# Tuning a minibinder against aspartate 1-decarboxylase

The starting design was an 84-residue minibinder that rested two helices against the strands and loops of bacterial aspartate 1-decarboxylase. Every structure and binding effect described here is a computed prediction, not an experimental finding.

Target: MAYRKMLKSKIHRACVTQADLDYEGSITISPELLKAANILPYEAVNVWNITAGTRFETYAITGEKGSTDICVNGAAAHLVTPGDLVIIASFTQILEEDCAAHEPTVVFVDQFNRLKEIRPERIGVKNKIPCSA

Starting binder: GEAEAMARFQEYKRLLRALHKANPKEKEALLKKRKAELEKLLAAAKAGESGFSKKDQKEEVADYEAELNWVRYQLRKVQEKLAQ

Backbone model:
């Protein structure tokens, strides 16, 4: 019985609103976005900073209901600047035989981190794969 | 449309970056100033003073409401910190 680590969900192009060195290492995300992305409190996440090109692993904590904050706390706060756009990605273990049917969830937000859309990740959303060989 | 929404977002990012560099007293001053600006901008947007389509006016109002809610929340937090 073999498992593969597979992308479970991502919150796409969220805006970092704060970077706070004075809290324990974490990323604060509203309960509404956590629910949409199927991310639990204390669940490990990867943060990919589109703006700065940095990336780090941390864990999610629940922000205030209705808040649009995305706050990077602790030492990782050095890796972001407020206003940066990030992808917050979660991973899960999928039994190898189930991987072909697995569809990660993408949560789209607007510039104020309000939920816009939830949909499956799709390969080839554009006409061709944008990558150089 | 999209250009006007991007301009509002650039203003919001400018605020976020200014707050990041500010001490608590400076944060309070910035947030009070922005709150007053947003109250005026929101009233003007609701009155249709930007001359936008109904769709773009609705988006403008929603964006200013979201930012104002965020600013009010941040102002409360910084005032609590200053009272300690």
């Amino acid at each position: 019985m073999a498992y593969r680590k597979m992308l479970k969900s991502k919150i796409h192009r969220a805006c970092v609103t704060q970077a706070d060195l004075d809290y324990e290492g974490s990323i604060t995300i509203s309960p509404e976005l956590l629910k949409a992305a199927n991310i639990l409190p204390y669940e490990a996440v990867n943060v990919w900073n589109i703006t700065a090109g940095t990336r780090f692993e941390t864990y999610a904590i629940t922000g205030e209901k209705g808040s649009t904050d995305i706050c990077v706390n602790g030492a990782a706060a050095h890796l972001v600047t407020p206003g940066d756009l990030v992808i917050i990605a979660s991973f899960t273990q999928i039994l190898e035989e189930d991987c072909a049917a697995h569809e990660p969830t993408v949560v789209f937000v607007d510039q104020f981190n309000r939920l816009k859309e939830i949909r499956p990740e799709r390969i080839g959303v554009k006409n061709k794969i944008p990558c150089s060989a | 449309g999209e250009a006007e929404a991007m301009a509002r977002f650039q203003e919001y990012k400018r605020l976020l970056r200014a707050l990041h560099k500010a001490n608590p007293k400076e944060k309070e001053a910035l947030l009070k100033k922005r709150k007053a600006e947003l109250e005026k901008l929101l009233a003007a947007a609701k009155a249709g003073e930007s001359g936008f389509s109904k769709k773009d006016q609705k988006e403008e109002v929603a964006d200013y409401e979201a930012e104002l809610n965020w600013v009010r929340y941040q102002l409360r937090k910084v005032q609590e910190k200053l009272a300690q």

Helix 1 mostly supplied packing. Its F9 lay against target C15, L85 and Q111, and Y12 met target F112. Farther along, binder K13, L16 and H20 covered a patch formed by target T17, A19, P82 and G83, while binder R17 hydrogen-bonded to the backbone of target P82.

Helix 3 was more polar. Its A62, D63, A66 and E67 gathered around target F112 and R114. Binder W70 and Q74 hydrogen-bonded to target D69, and binder Y73 and R76 met target E64.

Each step mutated the parent sequence, meaning the best design up to that point. All mutations belong to the binder.

## Step 1: H20F+D63W

With H20F+D63W, predicted binding suffered. F20 touched target A19 and P82 just as the histidine had. W63 stayed against target F112 and reached Q111, but gave up the aspartate's salt bridge to target R114. Either mutation could have carried the cost, and neither was kept.

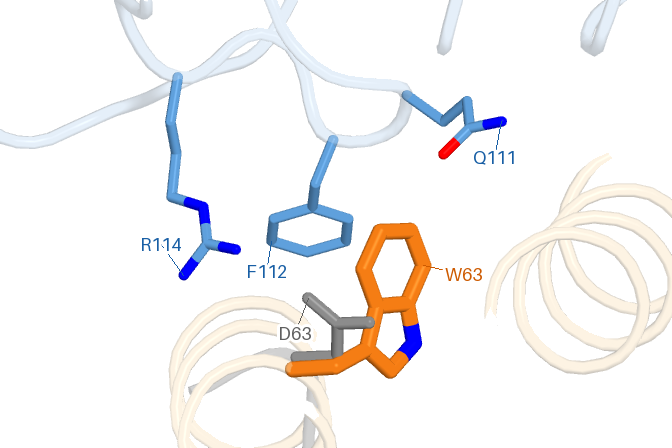
D63W beside target Q111, F112 and R114, with the old side chain in gray, the new one in orange and target residues in blue. In every panel, a dashed line is a polar contact in that particular model; the text counts only contacts that most of the models share.

## Step 2: L16V+Q74E+R76H

With L16V+Q74E+R76H engineered in, the target was predicted to find the binder a far looser partner. The variant could not be placed reliably, so only the old contacts offered clues. Valine shortened the side chain covering target T17 and P82, glutamate put a negative charge where Q74 had bonded to target D69, and histidine was a poor candidate to preserve the salt bridge to target E64.

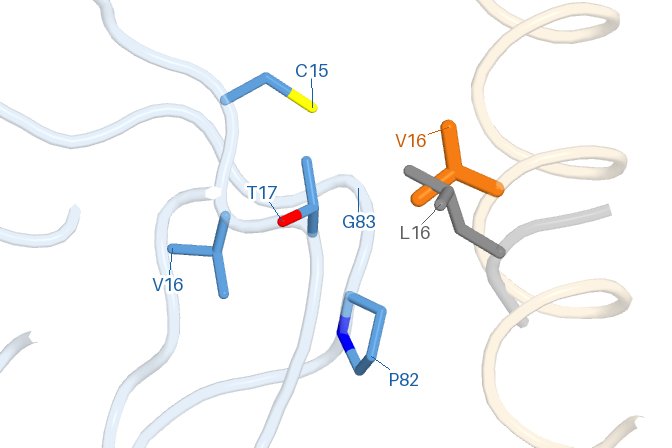
L16V near target T17, P82 and G83.

## Step 3: A5Q+D63W

After the binder underwent A5Q+D63W, its complex was expected to form about as readily, so the parent sequence stayed. A5 had grazed target Q111, while Q5 found no lasting contact. W63 again traded the salt bridge with target R114 for packing against target Q111, and binder A62 and A66 also let go of R114. A new salt bridge from binder K77 to target E64 may have compensated. Tolerance of D63W here cast some suspicion on H20F in step 1.

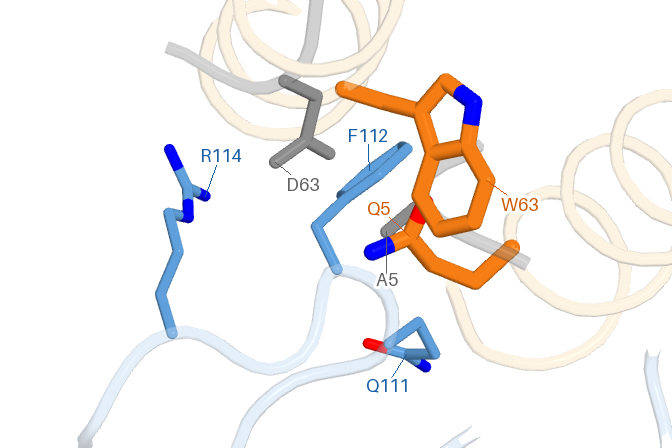
D63W and A5Q with target Q111, F112 and R114.

## Step 4: Y12N+D63H

For the Y12N+D63H variant, computed affinity declined sharply. Both new residues still touched target F112, but the salt bridge to target R114 was gone. Packing also slipped elsewhere, as binder F9, K13 and A66 lost target C15, G83 and F112, respectively. The large ring at position 12 may have helped seat the helices, although its effect was not isolated.

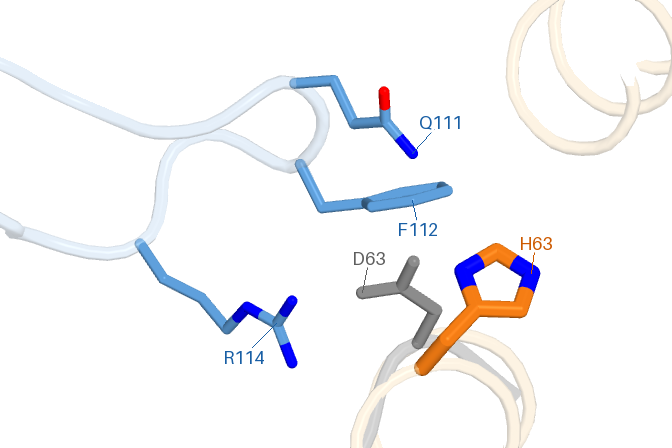
D63H beside target Q111, F112 and R114.

## Step 5: L16S+D63M

Per the model, L16S+D63M probably lowered affinity a great deal, and no dependable bound arrangement emerged. Serine offered little of the greasy surface that leucine had laid over target T17 and P82. Methionine might have packed against target F112, but had no charge to pair with target R114.

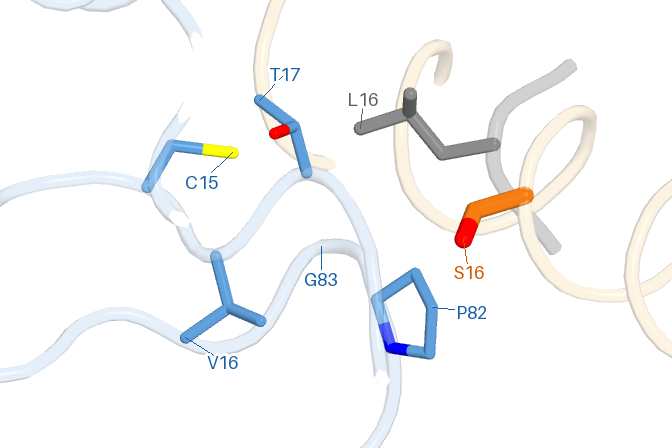
L16S overlaid on the parent's pose, near target T17, P82 and G83.

## Step 6: D63L+E67M

When D63L+E67M was modeled, the complex was strongly destabilized. Both original acids had rested against target F112, so hydrophobic replacements might seem a natural match, yet the binder's position became uncertain. Losing negative charge near target R114, including the D63 salt bridge, may have contributed. That was unlikely to be the whole story, since step 3 had tolerated losing the bridge.

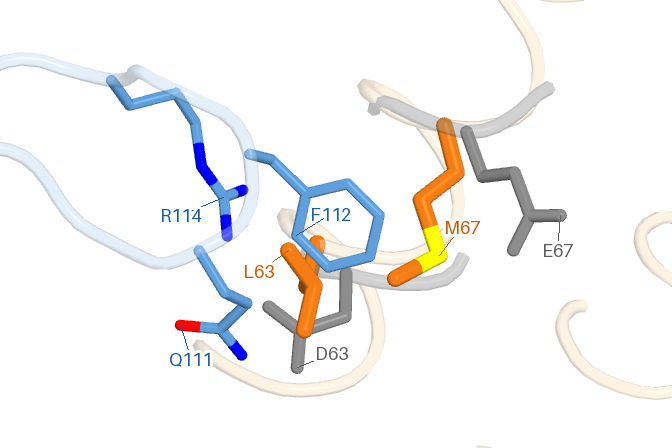
D63L and E67M overlaid on the parent's pose, with target Q111, F112 and R114.

## Step 7: R17L+A66I

As for R17L+A66I, predicted binding suffered. L17 only brushed target T81 and P82, losing the arginine's hydrogen bond to the P82 backbone. I66 kept the alanine's contacts with target F112 and R114 and added target T68. The extra packing may have failed to repay the lost bond, or the branched side chain may itself have been too bulky.

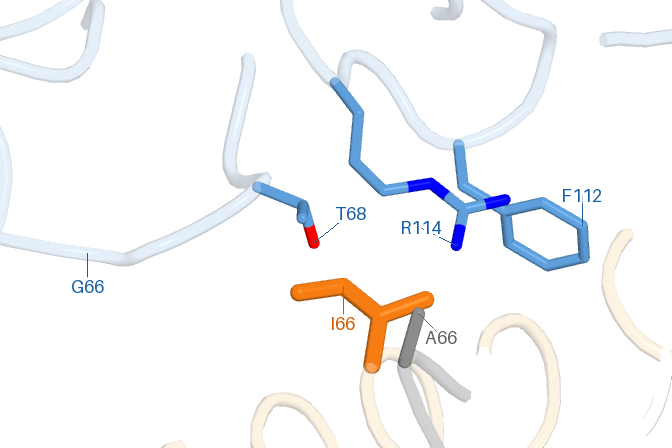
A66I among target G66, T68, F112 and R114.

## Step 8: Y12F+K13A+L16I

Engineering in Y12F+K13A+L16I gave the target a far looser partner in the model. F12 still met target F112, but A13 nearly lost the lysine's contact with target G83. I16 shifted from target T17 and P82 to P82 and G83. Isoleucine branches closer to the backbone than leucine, so a shape mismatch was plausible, though the three mutations could not be separated.

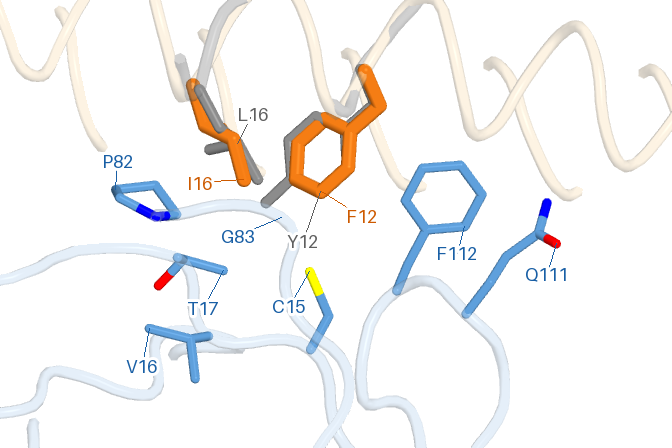
L16I and Y12F with target T17, P82, G83 and F112.

## Step 9: A5S+A62W

With A5S+A62W in the binder, the complex was predicted to form about as readily as before. S5 turned a glancing contact with target Q111 into a hydrogen bond. W62 retained the backbone hydrogen bond to target R114 and also packed against that residue. The added contacts brought no clear benefit, and the starting design remained the parent sequence.

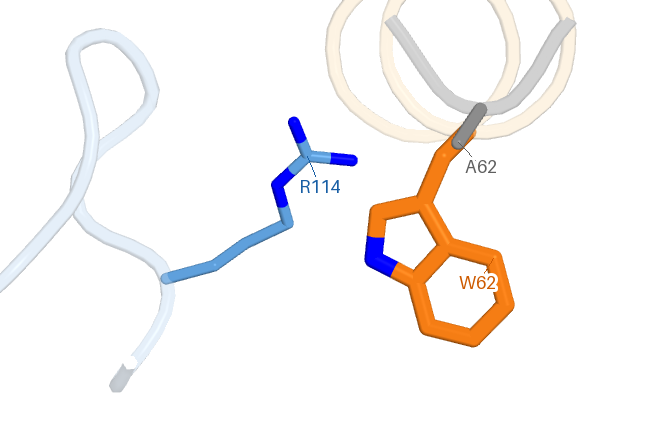
A62W beside target R114.

## Step 10: Y73F+K77D

For the Y73F+K77D variant, predicted affinity improved. Y73 had touched target E64, whereas F73 spread across target E64, G66 and S67. Binder N69 also gained a hydrogen bond to the backbone of target G66.

K77 had made no steady contact, and D77 sat near target E64, where like charges should repel. A closer fit of the ring against the loop therefore seemed the likelier source of the gain. Both mutations entered the parent sequence.

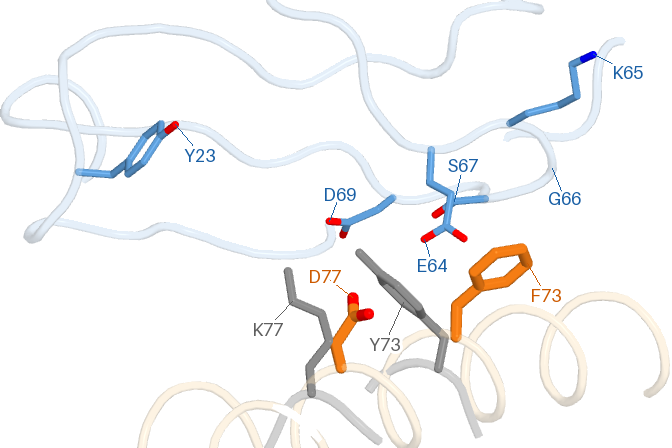
Y73F and K77D with target E64, K65, G66 and S67.

## Step 11: H20S+F73Y

According to the model, H20S+F73Y probably lowered affinity. The small S20 kept target P82 but no longer reached A19. The restored tyrosine hydrogen-bonded to the backbone of target K65 and retained target G66 and S67, but lost its packing against target E64. Binder D77 no longer sat close to that glutamate either, so the lost packing appeared to outweigh both a new bond and relief from repulsion.

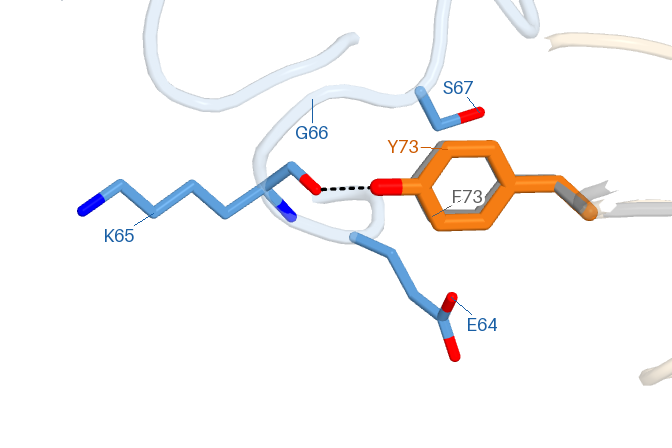
F73Y beside target E64, K65, G66 and S67.

## Step 12: F9H+L16F+W70Q

When F9H+L16F+W70Q was modeled, the complex was greatly destabilized. H9 bonded to the backbone of target Q111 but left C15, and Q70 bonded to target T68 but left T17. F16 touched target P82 as well as T17. Elsewhere, binder H20 lost target A19, and binder Q74 lost the hydrogen bond it now made to target Q18 in the parent sequence. The new polar contacts apparently could not make up for the disturbed fit.

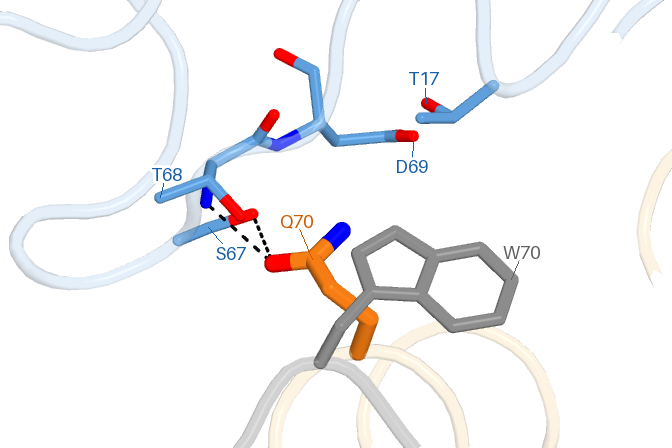
W70Q with target T17, S67, T68 and D69.

## Step 13: K13I+E67Y

In the case of K13I+E67Y, computed binding was essentially unaffected. I13 met target G83 as lysine had, and Y67 took over the glutamate's contact with target F112. This suggested that both positions contributed more through packing than through charge. Neither mutation was carried forward.

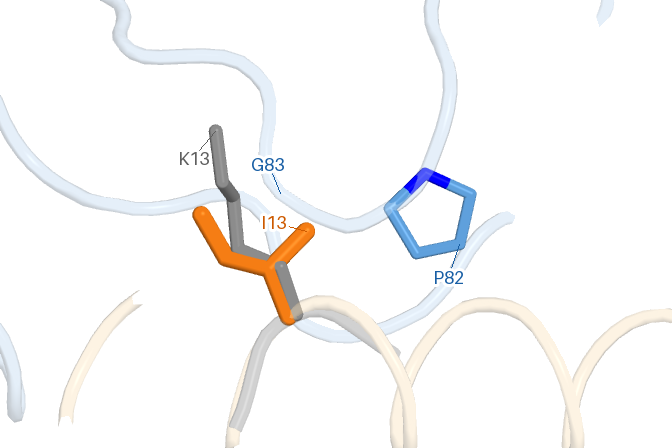
K13I beside target P82 and G83.

## Step 14: Y12F+Q74N

With Y12F+Q74N built in, the target was predicted to find the binder a tighter partner. F12, lacking the tyrosine hydroxyl, kept target F112 and added T17. Q74 had hydrogen-bonded to target Q18, while the shorter N74 bonded to both target Q18 and D69. Each small trim may have improved the fit while preserving the ring or amide. This variant became the parent sequence.

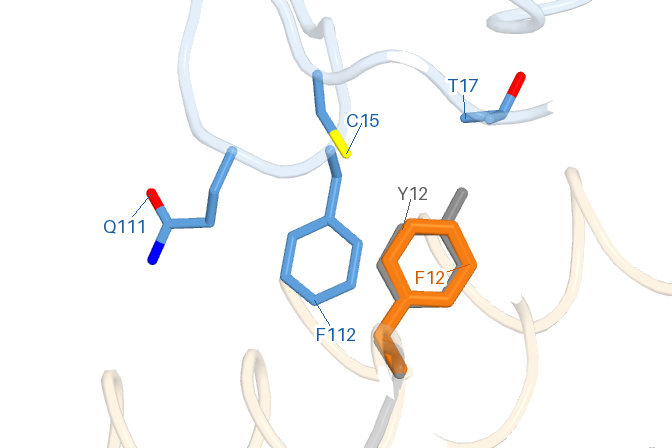
Y12F among target C15, T17, Q111 and F112.

## Step 15: L16E+D77E

Once the binder underwent L16E+D77E, the complex was expected to form far less readily, and the model settled on no convincing placement. D77E preserved the negative charge that had sat near target E64. L16E was the more drastic change, putting a charge where leucine had covered target T17 and P82. Burying that charge would probably have been costly.

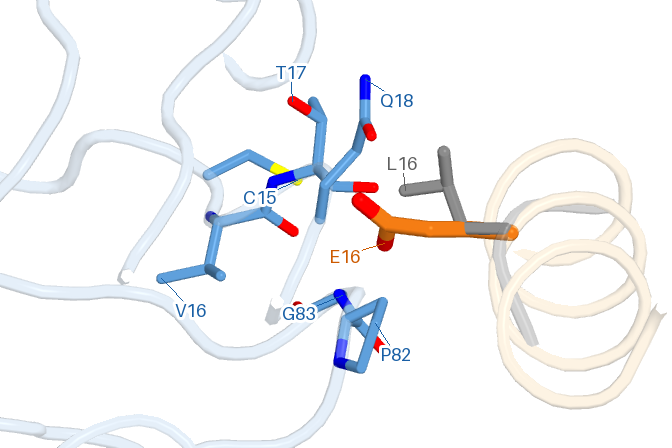
L16E overlaid on the parent's pose, near target T17, Q18, P82 and G83.

## Step 16: A62S+A66G+W70H

For the A62S+A66G+W70H variant, modeled affinity improved. S62 added a side-chain hydrogen bond to target R114 alongside the backbone one. Binder G66 only grazed target F112 and R114, where alanine had packed. H70 kept the hydrogen bond to target D69 but shed the tryptophan's packing against target T17 and D69.

Binder F12 also lost target T17, and binder D63 lost both its salt bridge to target R114 and an unfavorable approach to target D110. The extra bond and reduced repulsion may have helped, but with so much packing gone, the contacts did not fully explain the gain. All three mutations joined the parent sequence.

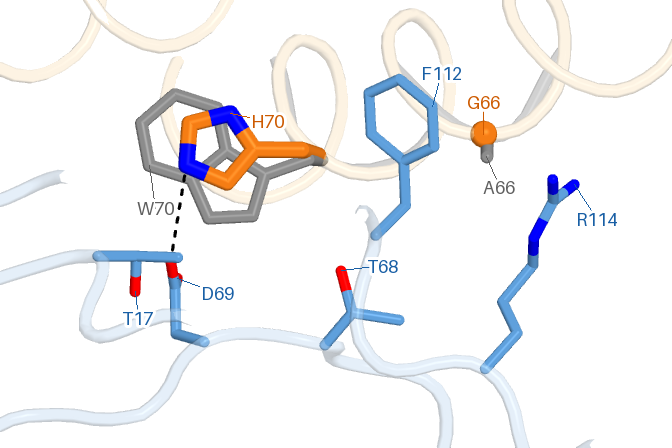
W70H and A66G with target T17, D69, F112 and R114.

## Step 17: K13G+L16R+F73I

Per the model, K13G+L16R+F73I probably cut affinity severely, leaving no trustworthy structure of the complex. Glycine removed the side chain that had met target G83, arginine brought bulk and charge to the contact with target T17, and isoleucine replaced the flat ring lying across target E64, G66 and S67. Any of these could have hurt, and the parent sequence stood.

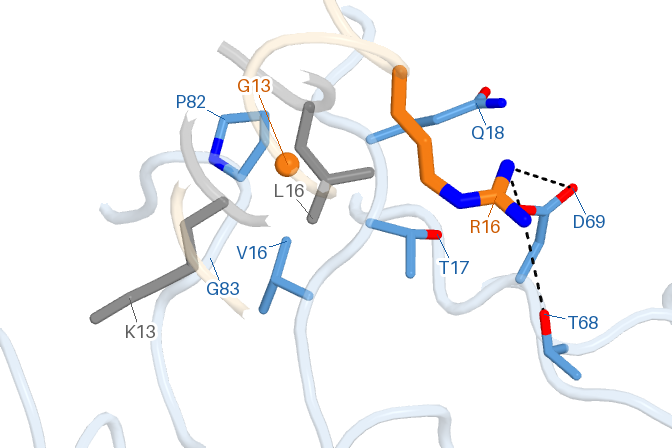
L16R and K13G near target T17, P82 and G83.

## The resulting design

The best design came from step 16 and carried Y12F+A62S+A66G+W70H+Y73F+Q74N+K77D. It was predicted to bind far better than the starting design, with a confidently modeled interface.

Final binder: GEAEAMARFQEFKRLLRALHKANPKEKEALLKKRKAELEKLLAAAKAGESGFSKKDQKEEVSDYEGELNHVRFNLRDVQEKLAQ

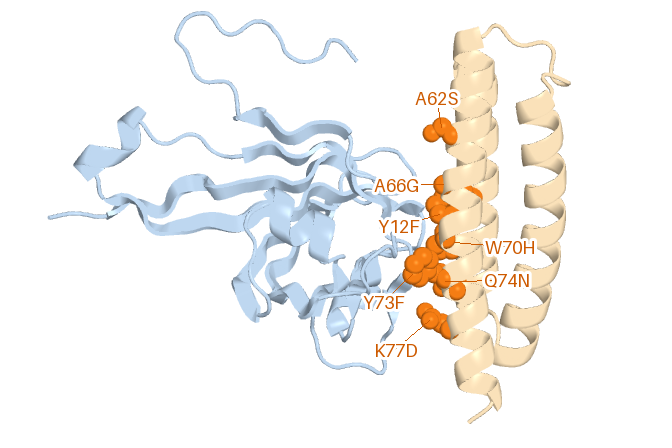
The final complex, with the target in pale blue, the binder in pale orange and side chains that differ from the start as orange spheres.

## What this target wants from a binder

On helix 1, the predictions favored well-fitted packing: F9 against target C15, L85 and Q111, an aromatic ring at 12 against target F112, leucine at 16 against target T17, and histidine at 20 across target A19 and P82. Every variant that replaced L16 fared far worse, even with another hydrophobic residue, although each carried other mutations too. Position 13 accepted lysine or isoleucine against target G83.

On helix 3, the predictions favored compact hydrogen-bonding groups: serine at 62 for target R114, histidine at 70 for target D69, and asparagine at 74 for target Q18 and D69. Phenylalanine at 73 suited the target's E64 to S67 loop, supported by binder N69 and the salt bridge from binder R76. Because these mutations arrived in groups, the evidence supports the combinations more firmly than any single residue.

The predictions argued against replacing L16 or trading the rings at 9, 12 and 20 for smaller polar side chains. Aspartate remained the safest choice at 63, where no variant with a replacement improved on its parent. Adding bulk simply to gain contacts was not rewarded either: the favored design mostly used smaller side chains at the sites it already touched.